Antibody substitutions against a bacterial HicB antitoxin

A tyrosine near the end of a helix offers the only aromatic ring in this binding site, among methionines, alanines and a scattering of acidic side chains. It belongs to the target, a bacterial HicB family antitoxin from a type II toxin-antitoxin system, possibly represented here by a single domain. The binder is an antibody Fv. All structures here are computed, as is every verdict on whether binding rises, falls or holds; nothing is measured.

Target sequence: MIAKVPLILDPQPEGGYTVTSPLLRGLVTEGDTIAEALHNAQDAFQAMVEMHEYLDEPLPPELFIKHSDGEPLKAEILAPVTLPVPVS

Starting antibody: VH: EVQLVESGGGLIQPGGSLRLSCSASEFTLSDYHMTWVRQAPGKGLEWVSIITTDSKTKYADSVKGRFSISRDDSRNTLYLQMNSLRAEDTAVYYCARVDLYVRNSRISAALDIWGQGTMVTVSS VL: QSALTQPPSASGSPGQSVTISCTGTRSDIGDRYYVSWYQQHPGKAPKLIISEDSKRPSGVPARFSGSKSGNRASLTVSGLQTEDEADYYCSSPNFGPDFIVFGTGTKVTVL

Modelled complex:
Amino acid sequence: MIAKVPLILDPQPEGGYTVTSPLLRGLVTEGDTIAEALHNAQDAFQAMVEMHEYLDEPLPPELFIKHSDGEPLKAEILAPVTLPVPVS
Amino acid sequence: EVQLVESGGGLIQPGGSLRLSCSASEFTLSDYHMTWVRQAPGKGLEWVSIITTDSKTKYADSVKGRFSISRDDSRNTLYLQMNSLRAEDTAVYYCARVDLYVRNSRISAALDIWGQGTMVTVSS
Amino acid sequence: QSALTQPPSASGSPGQSVTISCTGTRSDIGDRYYVSWYQQHPGKAPKLIISEDSKRPSGVPARFSGSKSGNRASLTVSGLQTEDEADYYCSSPNFGPDFIVFGTGTKVTVL
């Protein structure tokens, strides 16, 4: 079972991001980089799964994508671009 | 002020039933998970039951099958129906508001608002 | 049965510091759960004084502080005052079988 969790990464004045989800109220995490923020969001989602399973509260069904084993998954990344500095 | 007030406690014989009420003021009870916690005389705190914002319920093993948590959103009131009461159910019963969330991959469950408690005594 | 372990009592003189431990297994306190602390004066309801291991709710004096390392949480009351004489309970989520588990409680006496 694969979930596609919408996230909002809010940049912070001191750097880094605060992460929330419009579909998962109560999920709040952070990271110093986009990659770290997305990793921490994945871990926070697992905590949300544990909480919902205990309480018998189903996760919003719109989180889950239809996917058969062996089919390719389509994905995208958010990646900062660092251009090489020319050697003088 | 945000407040919880319990009522309905009293003296009851073993095998009897009581219904506790918990009225909420200045917040909407249905926006929060709500819980009952009890404390036997001279003893510590013991979790009893929770009802979620989606009306899912959980119970401690010691009360499962005998107690039923519910709420009436139109009256902004939480209930605990206690049946088949036993001497070990003697306690002060508190209702409390639950602040439940995930932050930094960790789960927080804090009881941020408590009522004053209502005493239930089960005695022959 | 699933209780977090606390010392039954602790004491100090006014102005001193008292530290209360709260110990569980990794499934109780570990990497997944925040600890909360409650203060209870005799005949009164408990009051939340620490959440998220170390966060003070509005109106809680700065002399109350919390910390956690591994499966051990601690509450420290610095600058001890007579009104701090109370019972103190830790708690954490437990998600099987109980929603929340409480500590065994610590009576703090101000000498």

Antibody residues are marked HC for the heavy chain or LC for the light chain, and unmarked residues belong to the target. Numbering runs sequentially along each chain and follows no antibody scheme.

In the starting model, CDR-H3 lies along the target's Gly26 and Val28 and the helical face from Asn40 to Met51. CDR-L3 meets Tyr54, CDR-L1 reaches Glu50, and CDR-H2 faces the helix end and the loop carrying Asp56 and Glu57. Each candidate is made from, and compared with, the best design so far, called the parent.

1. The first candidate combines HC p.Leu100Met, HC p.Asn104Tyr and LC p.Asp98Gly. In the parent, HC Leu100 rests against Met51, HC Asn104 forms a backbone-to-backbone hydrogen bond with Val28, and LC Asp98 only grazes Tyr54. The modelled interaction gets stronger, and this candidate becomes the parent. HC Met100 reaches Leu55 as well as Met51. HC Tyr104 keeps the backbone bond and adds packing against Thr29 and Glu30, while the backbone of LC Gly98 hydrogen-bonds to Tyr54. Nearby, HC His33, Val102 and Ile107 gain contacts, although HC Thr52 loses its hold on Leu55 and Glu57. Broader packing and one less negative charge facing an acidic site are plausible reasons, but the three contributions cannot be separated.

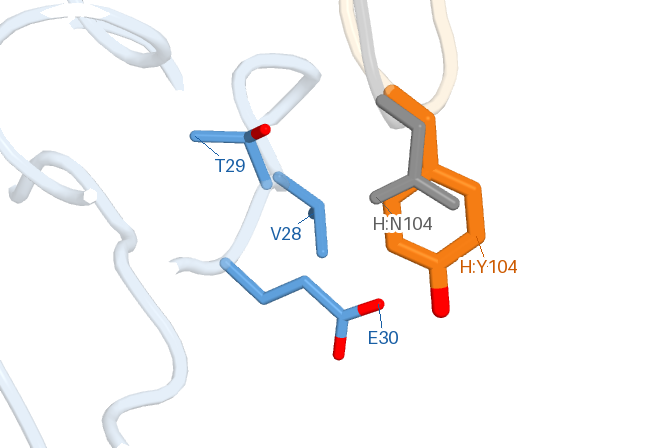
HC p.Asn104Tyr beside Val28, Thr29 and Glu30, with the old side chain in gray, the new one in orange and target residues in blue. Here and below, any dashes link polar atoms that lie close in one sampled model; the description keeps to bonds found in a majority of the models.

2. LC p.Phe99Pro replaces a CDR-L3 ring that packs against Tyr54. The candidate is inferior by the score, so the parent stays. The prediction gives no reliable binding arrangement from which to read new contacts. Proline offers less surface than phenylalanine, restricts the backbone and lacks an amide hydrogen, any of which could disturb how this loop meets the tyrosine.

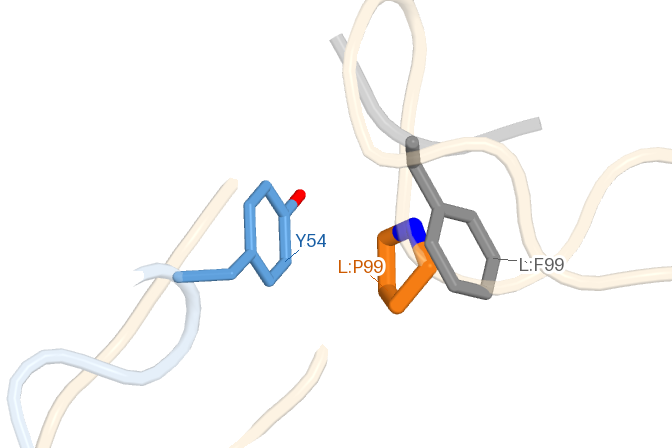
LC p.Phe99Pro next to the target's Tyr54.

3. In CDR-H2, HC p.Lys56Arg changes a residue that lies against Asp56 and hydrogen-bonds to its backbone. This substitution is expected to hurt, and it is not kept. Arginine preserves the positive charge and makes the same interactions as lysine, so the contacts do not explain the decline.

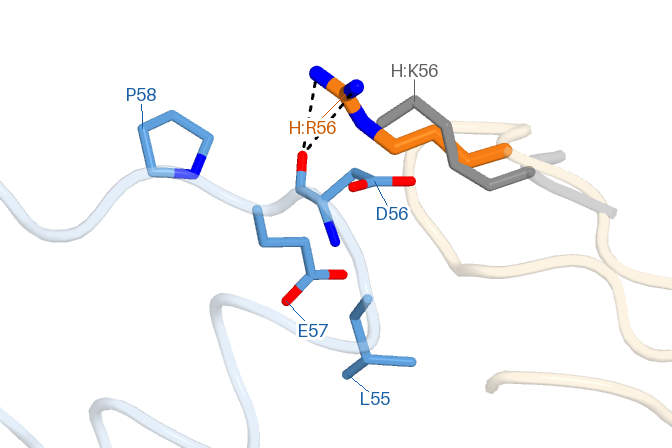
HC p.Lys56Arg with Leu55, Asp56, Glu57 and Pro58 of the target.

4. HC p.Thr53Arg, HC p.Asp54Gly and HC p.Lys58Arg alter CDR-H2 together. HC Thr53 barely reaches Glu57, and HC Asp54 holds a negative charge close to that same glutamate. HC Lys58 packs against Tyr54, hydrogen-bonds to its backbone and forms a salt bridge with Asp56. By the score the candidate is superior, and all three substitutions carry forward. HC Arg53 now forms a salt bridge with Glu57, while HC Gly54 makes no lasting contact. HC Arg58 retains both interactions with Tyr54 but not the salt bridge, and HC Lys56 loses its hydrogen bond. HC Thr52 regains Leu55, and HC Met100 extends to Tyr54. Exchanging repulsion for attraction at Glu57 probably matters, although no substitution here is tested alone.

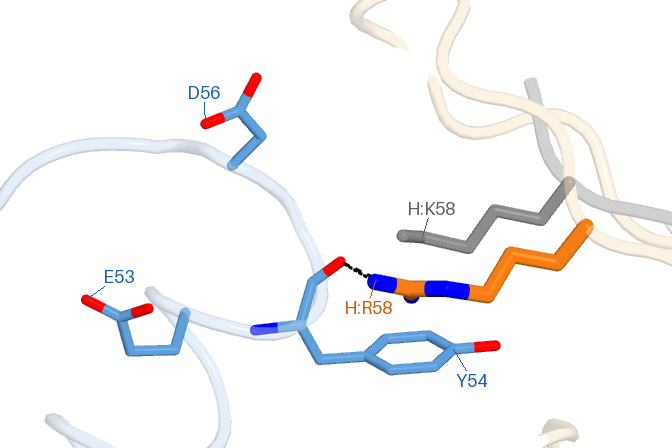
HC p.Lys58Arg near the target's Glu53, Tyr54 and Asp56.

5. HC p.Ser105Thr adds a methyl group to a CDR-H3 residue that hydrogen-bonds to the backbone of Asn40 and touches Asp43. The substitution is expected to help, and the candidate takes over as parent. HC Thr105 packs against both Asn40 and Asp43, without the earlier hydrogen bond. Because this is a single substitution, the gain belongs to it. The branched side chain may fit the helix surface closely enough to outweigh the lost bond.

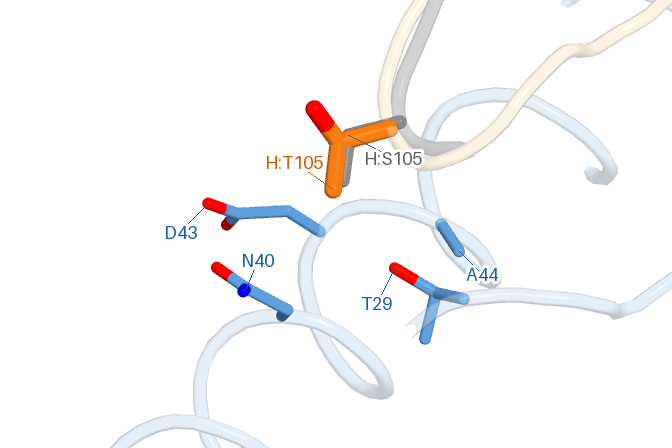
HC p.Ser105Thr among Thr29, Asn40, Asp43 and Ala44 of the target.

6. This candidate brings together HC p.Thr52Val, LC p.Arg32Lys and LC p.Phe99Pro. The parent's residues respectively touch Leu55, form a salt bridge with Glu50 and pack against Tyr54. The modelled interaction gets much weaker, and the parent is retained. No dependable pose emerges. The proline is a likely contributor, having hurt on its own in candidate 2. Lysine also has a shorter reach than arginine, and valine lacks threonine's hydroxyl, but their effects are unresolved.

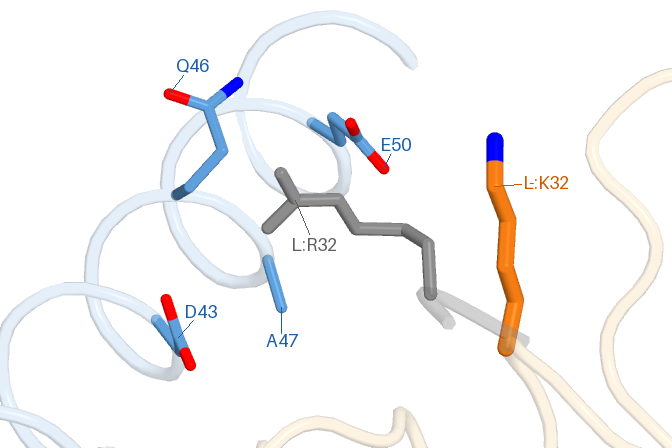
LC p.Arg32Lys facing the target's Asp43, Gln46, Ala47 and Glu50.

7. HC p.Lys56Arg is now made in the current parent, where the lysine packs against Asp56 without a hydrogen bond. The result is inferior by the score and is set aside. Arginine keeps the packing and restores a hydrogen bond to the backbone of Asp56, so again the contacts offer no explanation. An extra hydrogen bond in a model does not guarantee a better design.

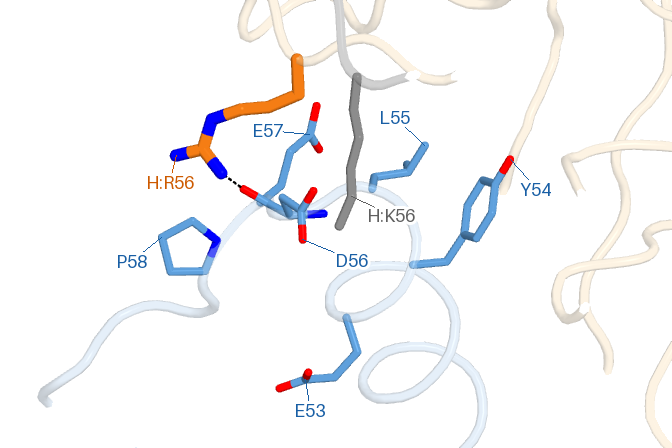
HC p.Lys56Arg alongside the target segment from Glu53 to Pro58.

8. HC p.Tyr101Leu and HC p.Arg103Ile in CDR-H3 accompany LC p.Phe99Pro. HC Tyr101 just brushes Met51, HC Arg103 has no persistent target contact, and LC Phe99 lies against Tyr54. Together they are expected to hurt badly, and none is adopted. The model cannot place this antibody with confidence. The two HC residues might support the shape of their loop despite touching little, but with the proline present, this candidate cannot establish that.

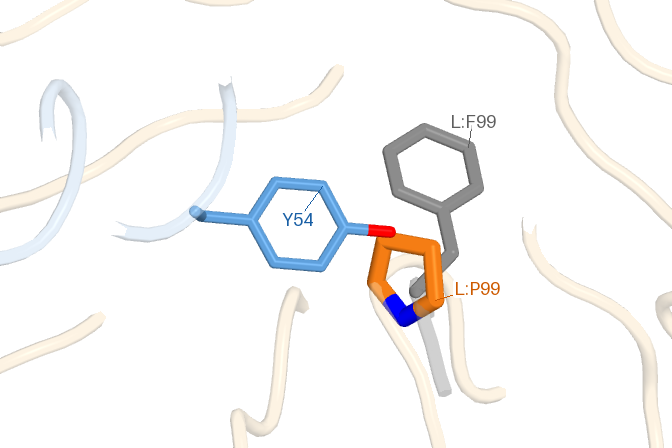
LC p.Phe99Pro beside Tyr54, with the candidate superimposed on the parent's pose.

9. Here HC p.Thr52Val and HC p.Lys56Arg are combined with LC p.Phe99Pro, replacing residues that pack against Leu55, Asp56 and Tyr54, respectively. By the score this candidate is far inferior, leaving the parent in place. Its position on the target is uncertain. The arginine and the proline have each hurt alone and could account for the decline, so little can be concluded about the valine.

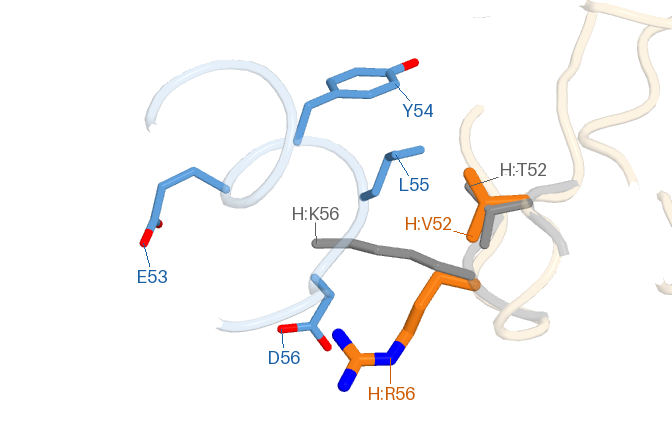
HC p.Lys56Arg and HC p.Thr52Val near Glu53, Tyr54, Leu55 and Asp56, with the candidate overlaid on the parent's pose.

10. The substitutions are HC p.Arg58Pro, HC p.Met100Asn and LC p.Arg32Ser. HC Arg58 touches Tyr54 and bonds to its backbone, HC Met100 spans Met51, Tyr54 and Leu55, and LC Arg32 pairs with Glu50. The modelled interaction becomes far weaker, and the candidate is dropped. There is no trustworthy pose, but chemistry suggests several costs. Proline cannot donate arginine's hydrogen bond, asparagine brings a polar amide to a hydrophobic patch, and serine cannot form a salt bridge. Their separate shares are unknown.

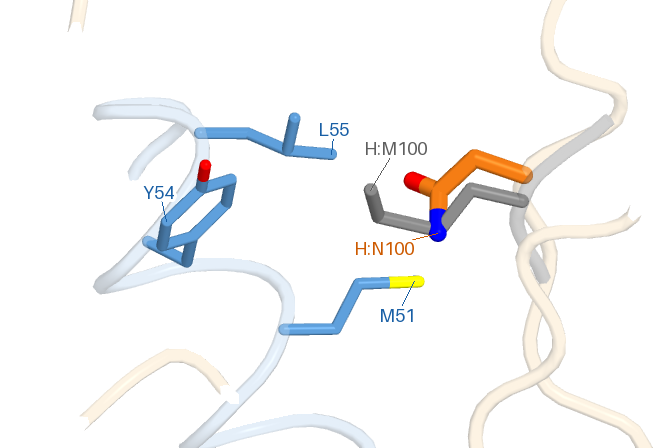
HC p.Met100Asn by Met51, Tyr54 and Leu55, with the candidate placed on the parent's pose.

11. HC p.Tyr101Phe removes a hydroxyl, LC p.Phe95Tyr adds one, and LC p.Gly98Asp restores a starting residue. In the parent, HC Tyr101 grazes Met51, LC Phe95 packs against Glu50 and Tyr54, and the LC Gly98 backbone bonds to Tyr54. This combination is expected to hurt considerably and is not carried forward. The antibody shifts on the target. HC Phe101 touches Gly26 and LC Tyr95 adds Met51, but LC Asp98 hardly reaches Tyr54. HC Met100 loses Tyr54, and HC Val102 loses Met51. HC Asp31 gains a backbone hydrogen bond to Arg25, while HC Arg53 leaves Glu57 and lands against the like charge of Arg25. These lost contacts and the new repulsion probably contribute, although it is unclear which substitution drives the shift.

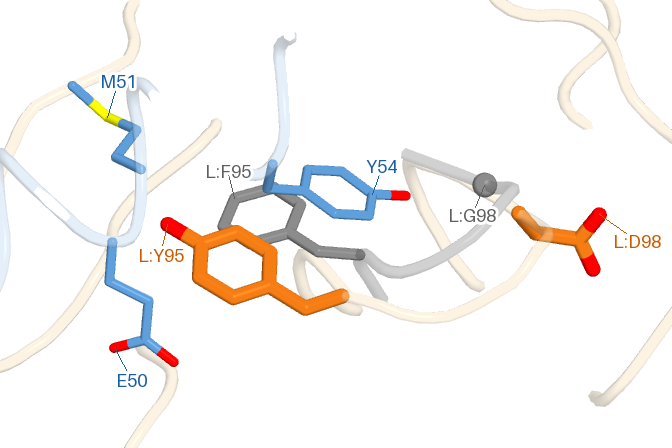
LC p.Phe95Tyr and LC p.Gly98Asp around Glu50, Met51 and Tyr54, with the parent superimposed on the candidate's pose.

12. HC p.Ile50Leu, LC p.Gly98Ser and LC p.Phe99Tyr all border Tyr54. HC Ile50 touches it only lightly, LC Gly98 supplies a backbone hydrogen bond, and LC Phe99 packs against it. The candidate is much inferior by the score, so the parent stands. No convincing arrangement is found. Glycine may allow a backbone shape that serine, like aspartate, adopts less easily, or there may be no room for the added tyrosine hydroxyl. Neither idea is tested separately.

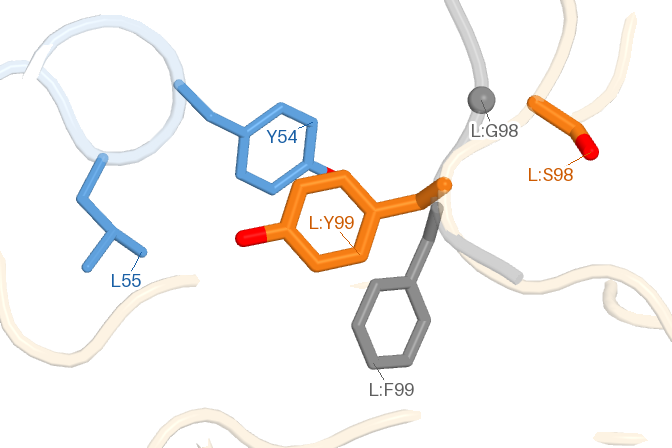
LC p.Phe99Tyr and LC p.Gly98Ser near Tyr54 and Leu55, with the candidate overlaid on the parent's pose.

13. HC p.Thr52Phe, HC p.Arg58Phe and HC p.Val102Phe each introduce an aromatic ring. HC Thr52 touches Leu55, HC Arg58 packs and hydrogen-bonds at Tyr54, and HC Val102 nestles against Ala47, Met48 and Met51. The modelled interaction gets a great deal weaker, and the substitutions are discarded. With no reliable pose, the cause remains an inference: rings may crowd spaces fitted by threonine and valine, and phenylalanine cannot replace arginine's hydrogen bond.

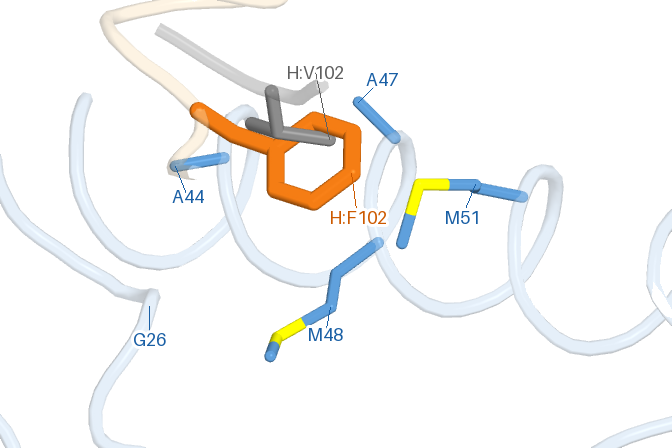
HC p.Val102Phe with the target's Gly26, Ala44, Ala47, Met48 and Met51.

14. LC p.Phe99Pro is made alone in the current parent, where the phenylalanine still lies against Tyr54. It is expected to hurt severely and is not kept. This time contacts can be read. LC Pro99 still touches Tyr54, and LC Phe95 gains Met51, but Tyr54 loses both its hydrogen bond from the LC Gly98 backbone and its contact with HC Met100. The proline thus seems to disturb its neighbours' hold on the tyrosine, and it is enough by itself to cause a large decline like those of candidates 6, 8 and 9.

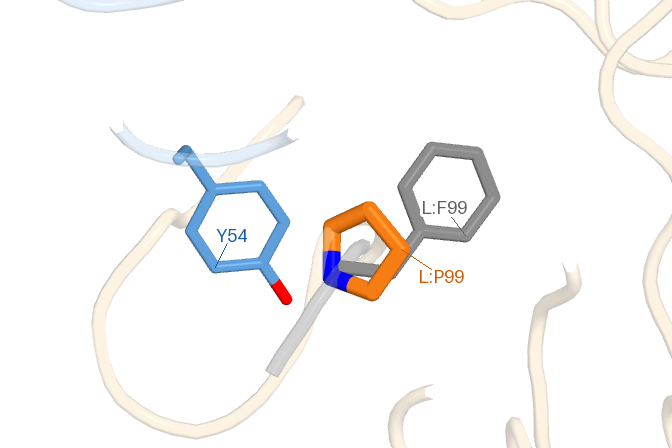
LC p.Phe99Pro at Tyr54, with the parent laid over the candidate's pose.

15. LC p.Phe95Gly removes the CDR-L3 side chain that packs against Glu50 and Tyr54. The score rates this candidate far inferior, and the parent remains. The model settles on no credible pose. Glycine probably leaves a gap against the helix and may also loosen the loop.

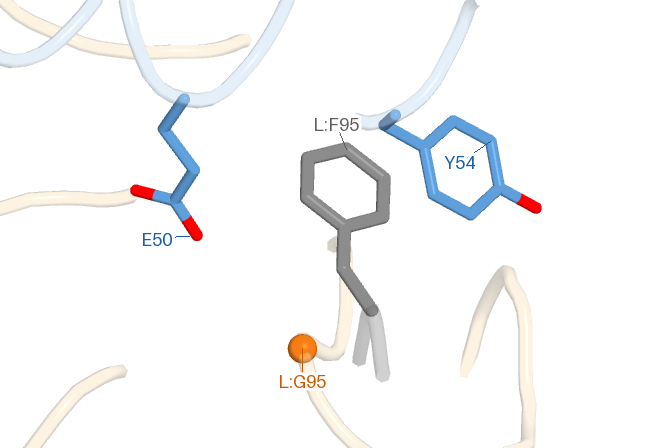
LC p.Phe95Gly beside Glu50 and Tyr54, with the candidate superimposed on the parent's pose.

The best design overall is candidate 5. It carries HC p.Thr53Arg, p.Asp54Gly, p.Lys58Arg, p.Leu100Met, p.Asn104Tyr and p.Ser105Thr, together with LC p.Asp98Gly. It is far superior to the starting antibody by the score, although its interface is predicted with only moderate confidence.

Final antibody: VH: EVQLVESGGGLIQPGGSLRLSCSASEFTLSDYHMTWVRQAPGKGLEWVSIITRGSKTRYADSVKGRFSISRDDSRNTLYLQMNSLRAEDTAVYYCARVDMYVRYTRISAALDIWGQGTMVTVSS VL: QSALTQPPSASGSPGQSVTISCTGTRSDIGDRYYVSWYQQHPGKAPKLIISEDSKRPSGVPARFSGSKSGNRASLTVSGLQTEDEADYYCSSPNFGPGFIVFGTGTKVTVL

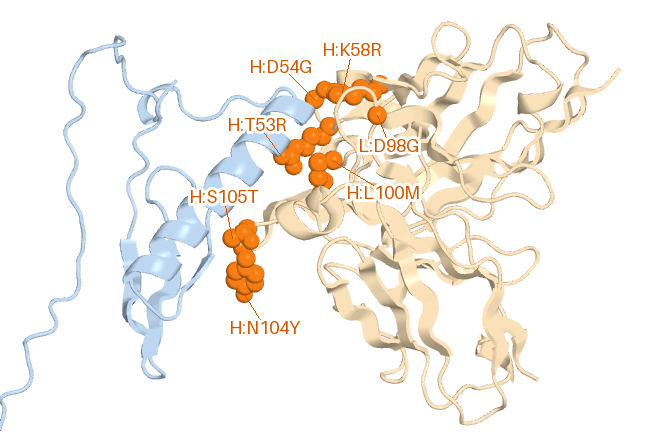
The whole final complex, with the target in pale blue, the antibody in pale orange and side chains that differ from the start as orange spheres.

The predictions favor a binder that surrounds Tyr54. Phenylalanines at LC 95 and LC 99 pack against it, LC Gly98 offers a backbone hydrogen bond, and HC Arg58 bonds to the tyrosine's backbone. The adjoining surface of Ala47, Met48, Met51 and Leu55 suits aliphatic side chains, supplied by HC Met100, Val102 and Ile107. Further along, HC Thr105 fits against Asn40 and Asp43, and HC Tyr104 covers Thr29. The acidic rim is met by positive charge, with HC Arg53 at Glu57 and LC Arg32 at Glu50, to which LC Tyr33 also hydrogen-bonds. Of these choices, only the two phenylalanines and HC Thr105 have support from single substitutions.

The clearest things to avoid, according to the predictions, are proline at LC 99, glycine at LC 95 and arginine in place of HC Lys56. On evidence from combined substitutions only, they also disfavor an acid near Glu57, a side chain at LC 98, a short polar residue at HC 100 and bulky rings at HC 52, 58 and 102.